The target is Immunity protein Imm33 domain-containing protein, from bacteria.

Target sequence: MGLFRRFKKTKETETLKTHNLGGCIITRSLYERSSKLKWMFRENPVNDADNGWRALGDTDTEEYINIPENNIVVDFDRLVEMEPAVLAVYSLPVGTDLVFDPQRRTFVDSNTGAEYR

Starting minibinder sequence: SFEAMSYEEQVAYLESLLARDIAELAKISIRIRKRREDQDPGAAEKNDKERALAERVIEEYRRVEARLIAVEESQ

Computed backbone of the complex, before any changes:
């Protein structure tokens, strides 16, 4: 069960109970809204509850992220609620690396420079 | 001394290992991005090694998760 426990709670389904978008990992500063969304990237899922998306806030340093408690598992729907623009990028593949532009409320692909609306 | 731990201590220990793996994966991703942004000499080769490290960290995560599931099922 572990970190993704609430996504795999019931034996009747081995998929997420009511959410088809999966679980993701965000920093505690984003979860608590003490930082603003800055980066999103998609990495290989660690299990079948994980959709691979990770989101970091603008004040998150490597030292902050190195503290394991500062990495929070949430429904991807929670990230959508925080910033609806994430729906435009949800389907992008593993390896995607995005910087959020808060004025435009769009993501720019760090690898290609493409803007996703 | 893992066998000497209580159930709650075993769960907390294994969960702490999972959390460390998640933090390590995030740090790997940050280093990969930074090498690309900085145009670090040899960035592509270094980042390939980092991606291989990430795969091993995911494998470790899955092993630890399987141990945790086994502990929970033995309760």
């Amino acid at each position: 069960m572990g970190l993704f426990r609430r996504f795999k709670k019931t034996k009747e389904t081995e998929t997420l109970k009511t959410h088809n978008l999966g679980g993701c990992i965000i920093t505690r500063s984003l979860y608590e809204r003490s930082s603003k969304l800055k980066w999103m990237f998609r990495e290989n899922p660690v299990n079948d509850a994980d959709n691979g998306w990770r989101a970091l806030g603008d004040t998150d340093t490597e030292e902050y992220i190195n503290i394991p408690e500062n990495n929070i598992v949430v429904d991807f729907d929670r990230l959508v609620e925080m910033e609806p623009a994430v729906l435009a990028v949800y389907s992008l593949p593993v390896g995607t690396d995005l910087v959020f532009d808060p004025q435009r409320r769009t993501f720019v692909d760090s690898n290609t420079g493409a803007e996703y609306r | 001394s893992f066998e000497a731990m209580s159930y709650e201590e075993q769960v907390a220990y294994l969960e702490s290992l999972l959390a460390r793996d998640i933090a390590e994966l995030a740090k790997i991703s940050i280093r990969i991005r930074k090498r690309r942004e900085d145009q670090d000499p040899g960035a592509a080769e270094k980042n390939d090694k980092e991606r291989a490290l990430a795969e091993r960290v995911i494998e470790e995560y899955r092993r630890v998760e399987a141990r945790l599931i086994a502990v929970e099922e033995s309760q």

All structures and binding effects described here are predicted by computer, not measured at the bench.

The first step changes the binder's I to F at position 22 and E to K at position 65. I22 rests against target I25, V46 and N71, while E65 hydrogen-bonds to target N47. Given these substitutions, the binder is predicted to bind far worse. No reliable bound structure emerges, so crowding by the ring and loss of the hydrogen bond are only possibilities. The starting sequence remains the working design.

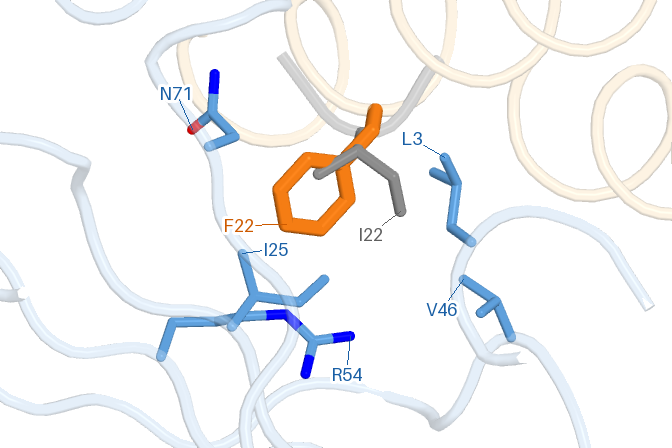
I to F at binder position 22, overlaid on the earlier pose, with the old side chain gray, the new one orange, and target L3, I25, V46, R54 and N71 blue. Here and below, any dashes link polar atoms that lie close in one sampled model; the text follows the consensus of the predictions, so the two can differ.

Next come R to F at position 62 and E to Q at position 65. On the binder's second helix, R62 hydrogen-bonds to the backbone of target P45 and V46, and E65 to target N47. Relative to the working design, the pair makes the predicted interaction much weaker and is dropped. The variant cannot be placed with confidence, so no contacts show which substitution is responsible.

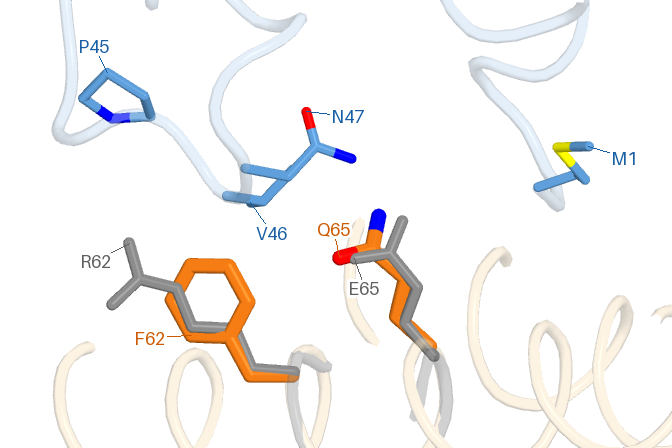
R to F at position 62 and E to Q at position 65, overlaid on the earlier pose beside target P45, V46 and N47.

The third step makes R to Q at position 33 and I to H at position 58. Binder R33 lies against target W39 and forms a salt bridge with D97; binder I58 touches target N44 and V46. Predicted binding strength seems far lower than for the working design, which stands. The binding geometry is unresolved, but neutral glutamine cannot keep a salt bridge, and that may contribute.

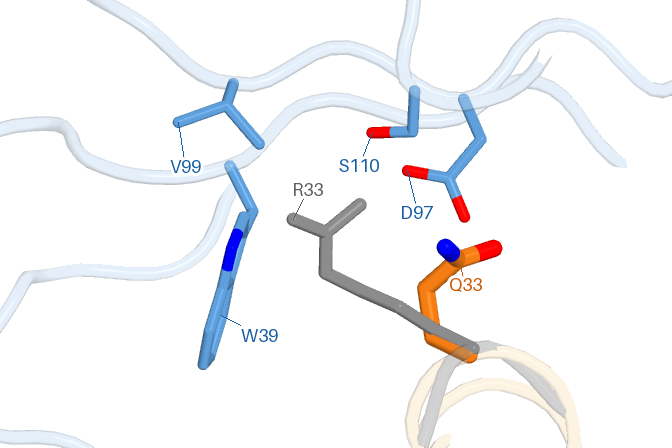
R to Q at position 33, overlaid on the earlier pose near target W39 and D97.

Now take L to Y at position 18 and R to S at position 36. Binder L18 contacts target L3, and binder R36 pairs with target D97 and hydrogen-bonds to N111. With these changes, binding is expected to be far worse, so neither is kept. There is no dependable complex to inspect, though tyrosine may fit poorly and serine is probably too short to reach arginine's partners.

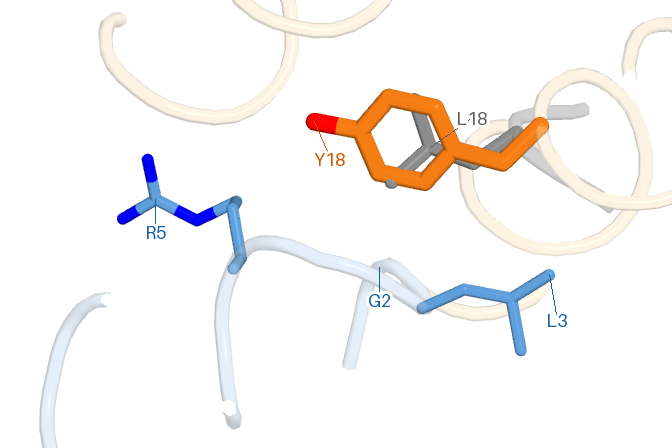
L to Y at position 18, with target G2, L3 and R5.

The fifth step combines S to M at position 29 with R to I at position 33. Binder S29 touches target F41 and hydrogen-bonds to E43, one helical turn from where R33 meets target W39 and D97. The computed interaction becomes much weaker, and the working design is unchanged. The variant finds no convincing placement, perhaps because neither hydrophobic replacement can satisfy the target's acidic side chains.

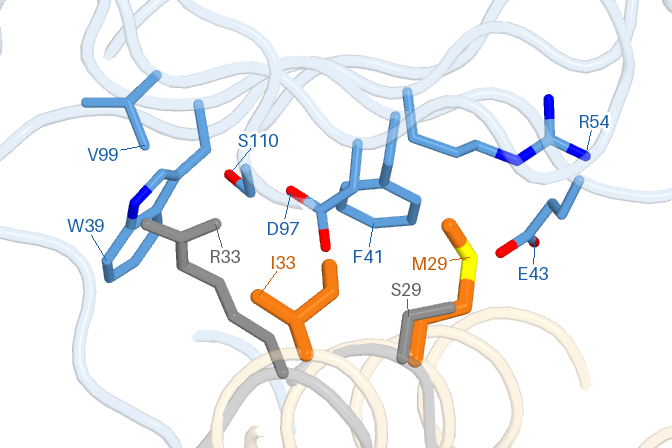
S to M at position 29 and R to I at position 33, overlaid on the earlier pose near target W39, F41, E43 and D97.

Consider S to G at position 29 with E to L at position 72. The serine meets target F41 and E43, and the glutamate hydrogen-bonds to the backbone of target M1. Modelled binding seems weaker than for the working design, so the pair is set aside. G29 only grazes target W39 and F41, and L72 has no lasting contact, although binder K27 gains one with target I65. Glycine gives up the hydroxyl and tends to loosen helices, either of which could contribute.

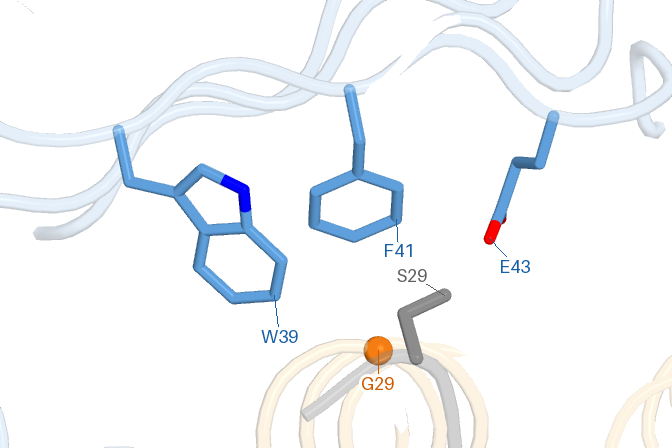
S to G at position 29, with target W39, F41 and E43.

The seventh step makes R to W at position 62 and L to V at position 68. Binder R62 bonds to the target backbone at P45 and V46, while binder L68 just brushes target G2. So altered, the binder is predicted to bind far worse, and both changes are discarded. No trustworthy arrangement is found. Tryptophan's bulk or valine's modest helix preference might be involved.

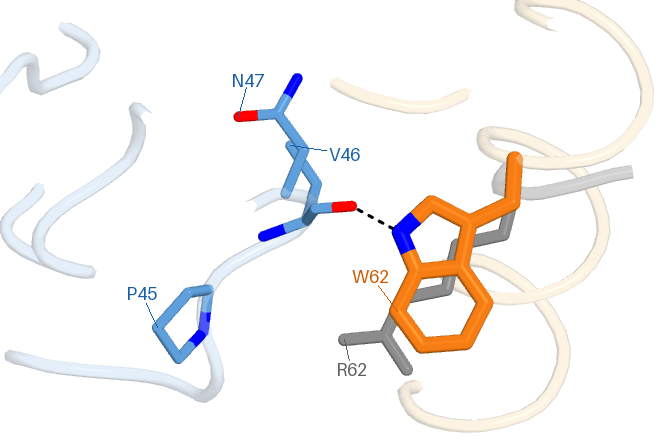
R to W at position 62, with target P45, V46 and N47.

Next are S to V at position 29 and R to I at position 33, replacing the binder's polar partners for target E43 and D97. Against the working design, the predicted interaction is much weaker, and neither is retained. Again the complex is undefined. Valine is smaller than the methionine of step five, yet the outcome is similar, which suggests that the shared loss of polar groups matters more than size.

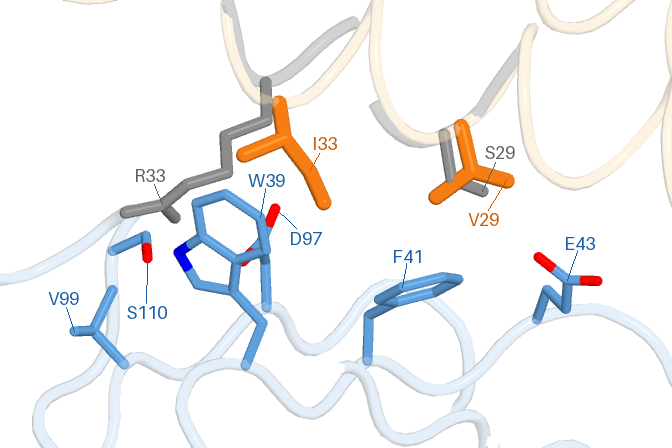
S to V at position 29 and R to I at position 33, overlaid on the earlier pose near target W39, F41, E43 and D97.

The ninth step pairs S to G at position 29 with K to E at position 34. The serine contacts target F41 and E43; the lysine has no consistent partner on the target. Computed binding strength seems far below that of the working design, which stays. No bound position is credible here. Since the glycine variant in step six lost less, the charge reversal may add a penalty near this acidic surface.

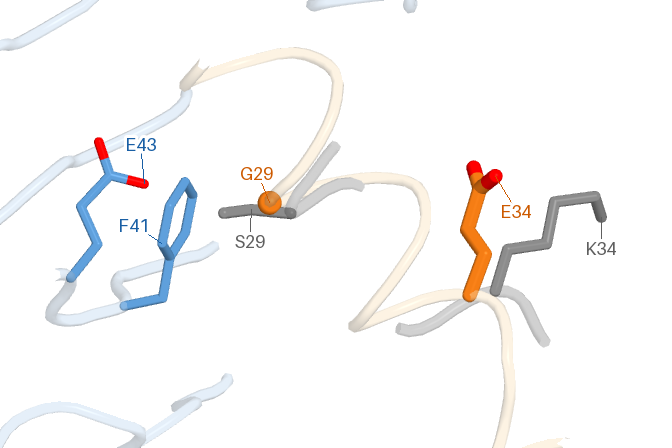
S to G at position 29 and K to E at position 34, with target F41 and E43.

Then come Y to L at position 61 and R to L at position 62. Both original residues lean on target V46, and the arginine also bonds to that loop's backbone. With the two leucines, the binder is expected to bind far worse, so they are not adopted. The model gives no firm structure, but changing both neighbors together may leave too little holding this loop.

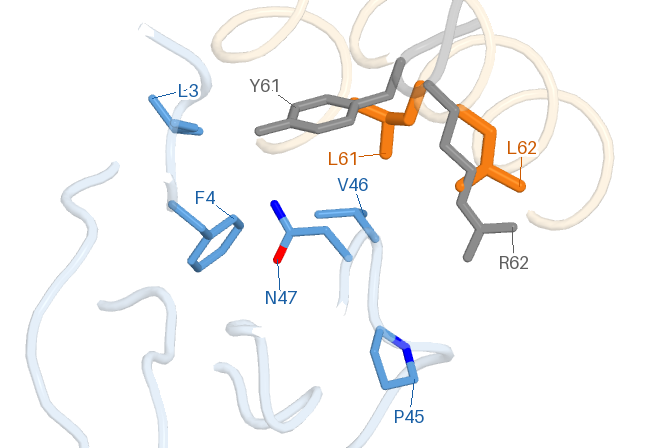
Y to L at position 61 and R to L at position 62, with target P45, V46 and N47.

The eleventh step makes L to N at position 18 and R to Y at position 33. The leucine touches target L3, and the arginine target W39 and D97. These substitutions make the expected interaction much weaker than the working design's, and are dropped. New contacts cannot be read reliably. Plausibly, asparagine is a poor partner for a leucine, and tyrosine cannot replace a positive charge.

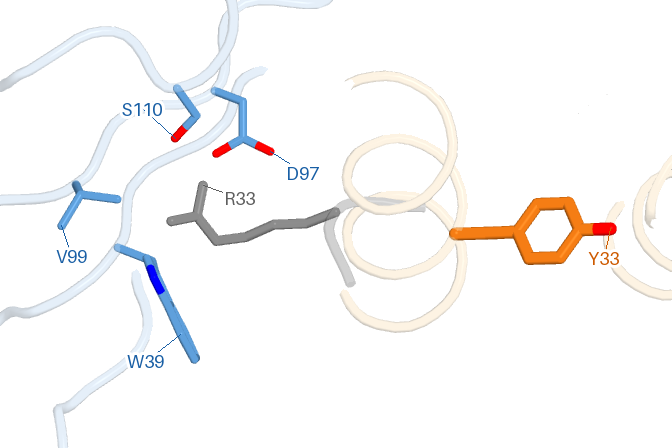
R to Y at position 33, overlaid on the earlier pose near target W39 and D97.

Now take A to M at position 26 and E to S at position 72. Binder A26, on the first helix, scarcely reaches target I65 and N71; binder E72 bonds to the backbone of target M1. Predicted binding strength seems far higher, and this variant becomes the working design. M26 nestles against target I25, R54, L56 and I65, while S72 only skims M1. Binder L68 also gains contact with target M1, and binder I22 loses target N71. The likeliest explanation is that flexible methionine fills a largely hydrophobic hollow that alanine leaves empty, although the two substitutions are not tested separately.

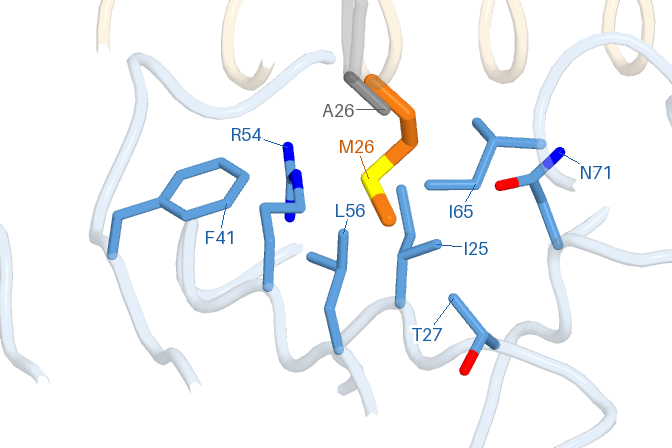
A to M at position 26, with target I25, R54, L56, I65 and N71.

The thirteenth step makes R to F at position 31 and Y to F at position 61. Binder R31 forms a salt bridge with target E62, and binder Y61 now touches target F4 and V46. Given this pair, the binder is expected to bind about as well as before, so the working design stays. Both phenylalanines keep those neighbors, but the salt bridge disappears and binder K27 loses target E62 and N66. Binder R33 gains contact with target F41 and a salt bridge to E43, which may compensate.

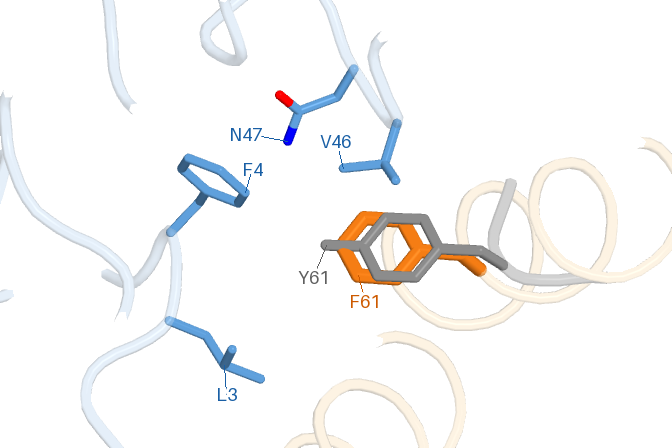
Y to F at position 61, with target L3, F4, V46 and N47.

Next come M to S at position 26 and R to W at position 36. The methionine sits among target I25, R54, L56 and I65, and the arginine hydrogen-bonds to target N111. Relative to the working design, the modelled interaction is much weaker, and neither change is kept. No reliable complex results. Small, polar serine would presumably empty the hollow again, though the tryptophan may also cost something.

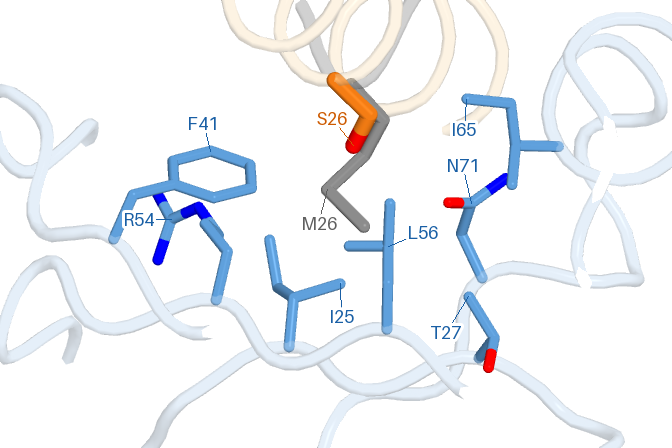
M to S at position 26, with target I25, R54, L56 and I65.

The fifteenth step combines I to M at position 22 with R to L at position 62. The isoleucine touches target I25, and the arginine bonds to the backbone of target P45 and V46. Predicted binding seems about level with the working design, which is retained. M22 reaches target F4, I25 and V73, whereas L62 hardly meets V46 and N47. Binder K27 gains target I65, while binder I30 and L68 lose target W39 and M1, respectively. Methionine's wider reach may offset the losses; at least in this setting, R62 is dispensable.

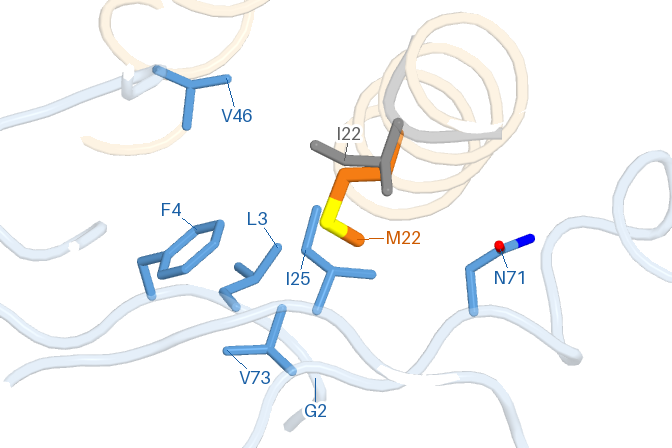
I to M at position 22, with target F4, I25, V46 and V73.

Consider E to R at position 15 with R to A at position 31. The glutamate now only brushes target G2, while the arginine pairs with target E62. With these substitutions, the binder is predicted to bind worse, so they are set aside. R15 hydrogen-bonds to the backbone of target M1, but A31 makes no persistent contact, and binder K27 stops resting against target N66. Since the phenylalanine variant held level without the salt bridge, losing all contact at position 31 may matter more than losing the charge.

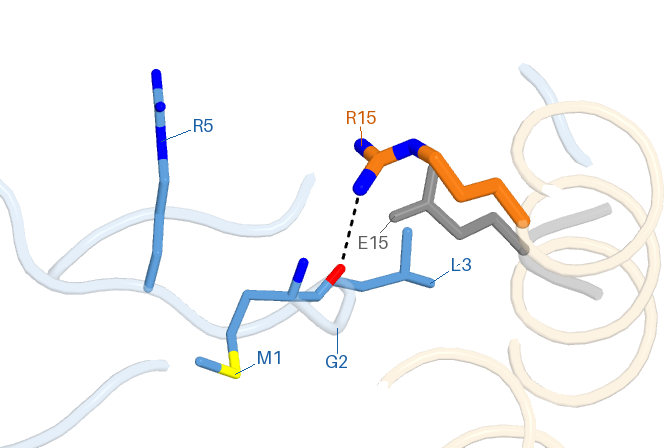
E to R at position 15, with target M1, G2, L3 and R5.

The seventeenth step makes I to Y at position 30 and R to N at position 31. Binder I30 lies against target W39, L56 and I65, and binder R31 has its salt bridge to target E62. The pair makes the predicted interaction stronger than the working design's, and is carried forward. Y30 keeps isoleucine's partners and adds target T61 and E62, while N31 hydrogen-bonds to E62. Binder M26 trades target L56 for I26 and N71, and binder R33 gains target F41. The larger ring probably covers more surface while asparagine preserves a polar link, but their separate contributions are unknown.

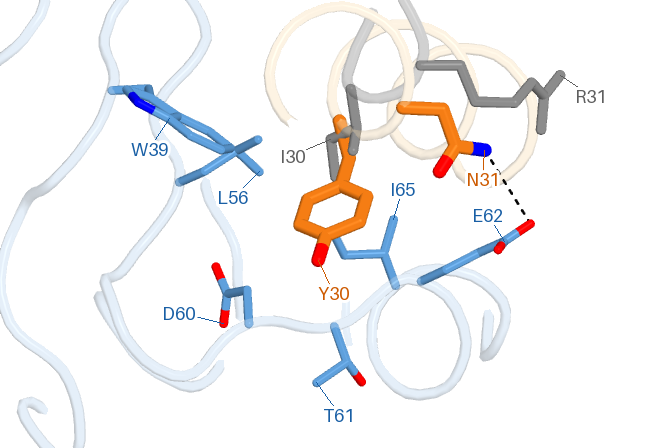
I to Y at position 30 and R to N at position 31, with target W39, L56, T61, E62 and I65.

The best design overall carries M26, Y30, N31 and S72, and is predicted to bind far better than the start, with a confidently modelled interface.

Final sequence: SFEAMSYEEQVAYLESLLARDIAELMKISYNIRKRREDQDPGAAEKNDKERALAERVIEEYRRVEARLIAVSESQ

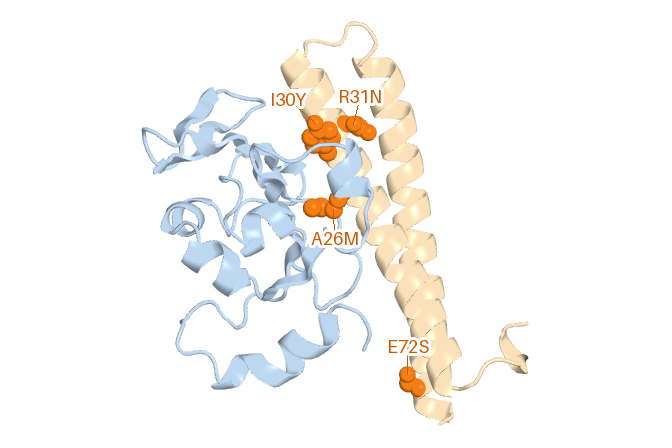
The whole final complex, with the target pale blue, the binder pale orange and side chains that differ from the start as orange spheres.

For this target, the predictions favor a first helix with a long hydrophobic side chain at position 26, reaching target I25 and R54, and an aromatic one at position 30, covering target W39, L56 and I65. Around these they favor polar partners for the target's acids: serine at 29 for E43, arginines at 33 and 36 for D97, and a side chain at 31 that reaches E62, charged or not. Hydrophobic residues at binder positions 18 and 22 meet target L3 and I25. On the second helix, an aromatic ring at 61 and hydrogen-bonding residues at 62 and 65 hold the target's P45 to N47 loop, with some latitude at 62.

Because every step changes two residues, the warnings are inferences. The predictions disfavor a small residue at binder position 26, glycine or hydrophobic residues at 29, removal of the arginines at 33 and 36, and replacement of both 61 and 62 with leucine.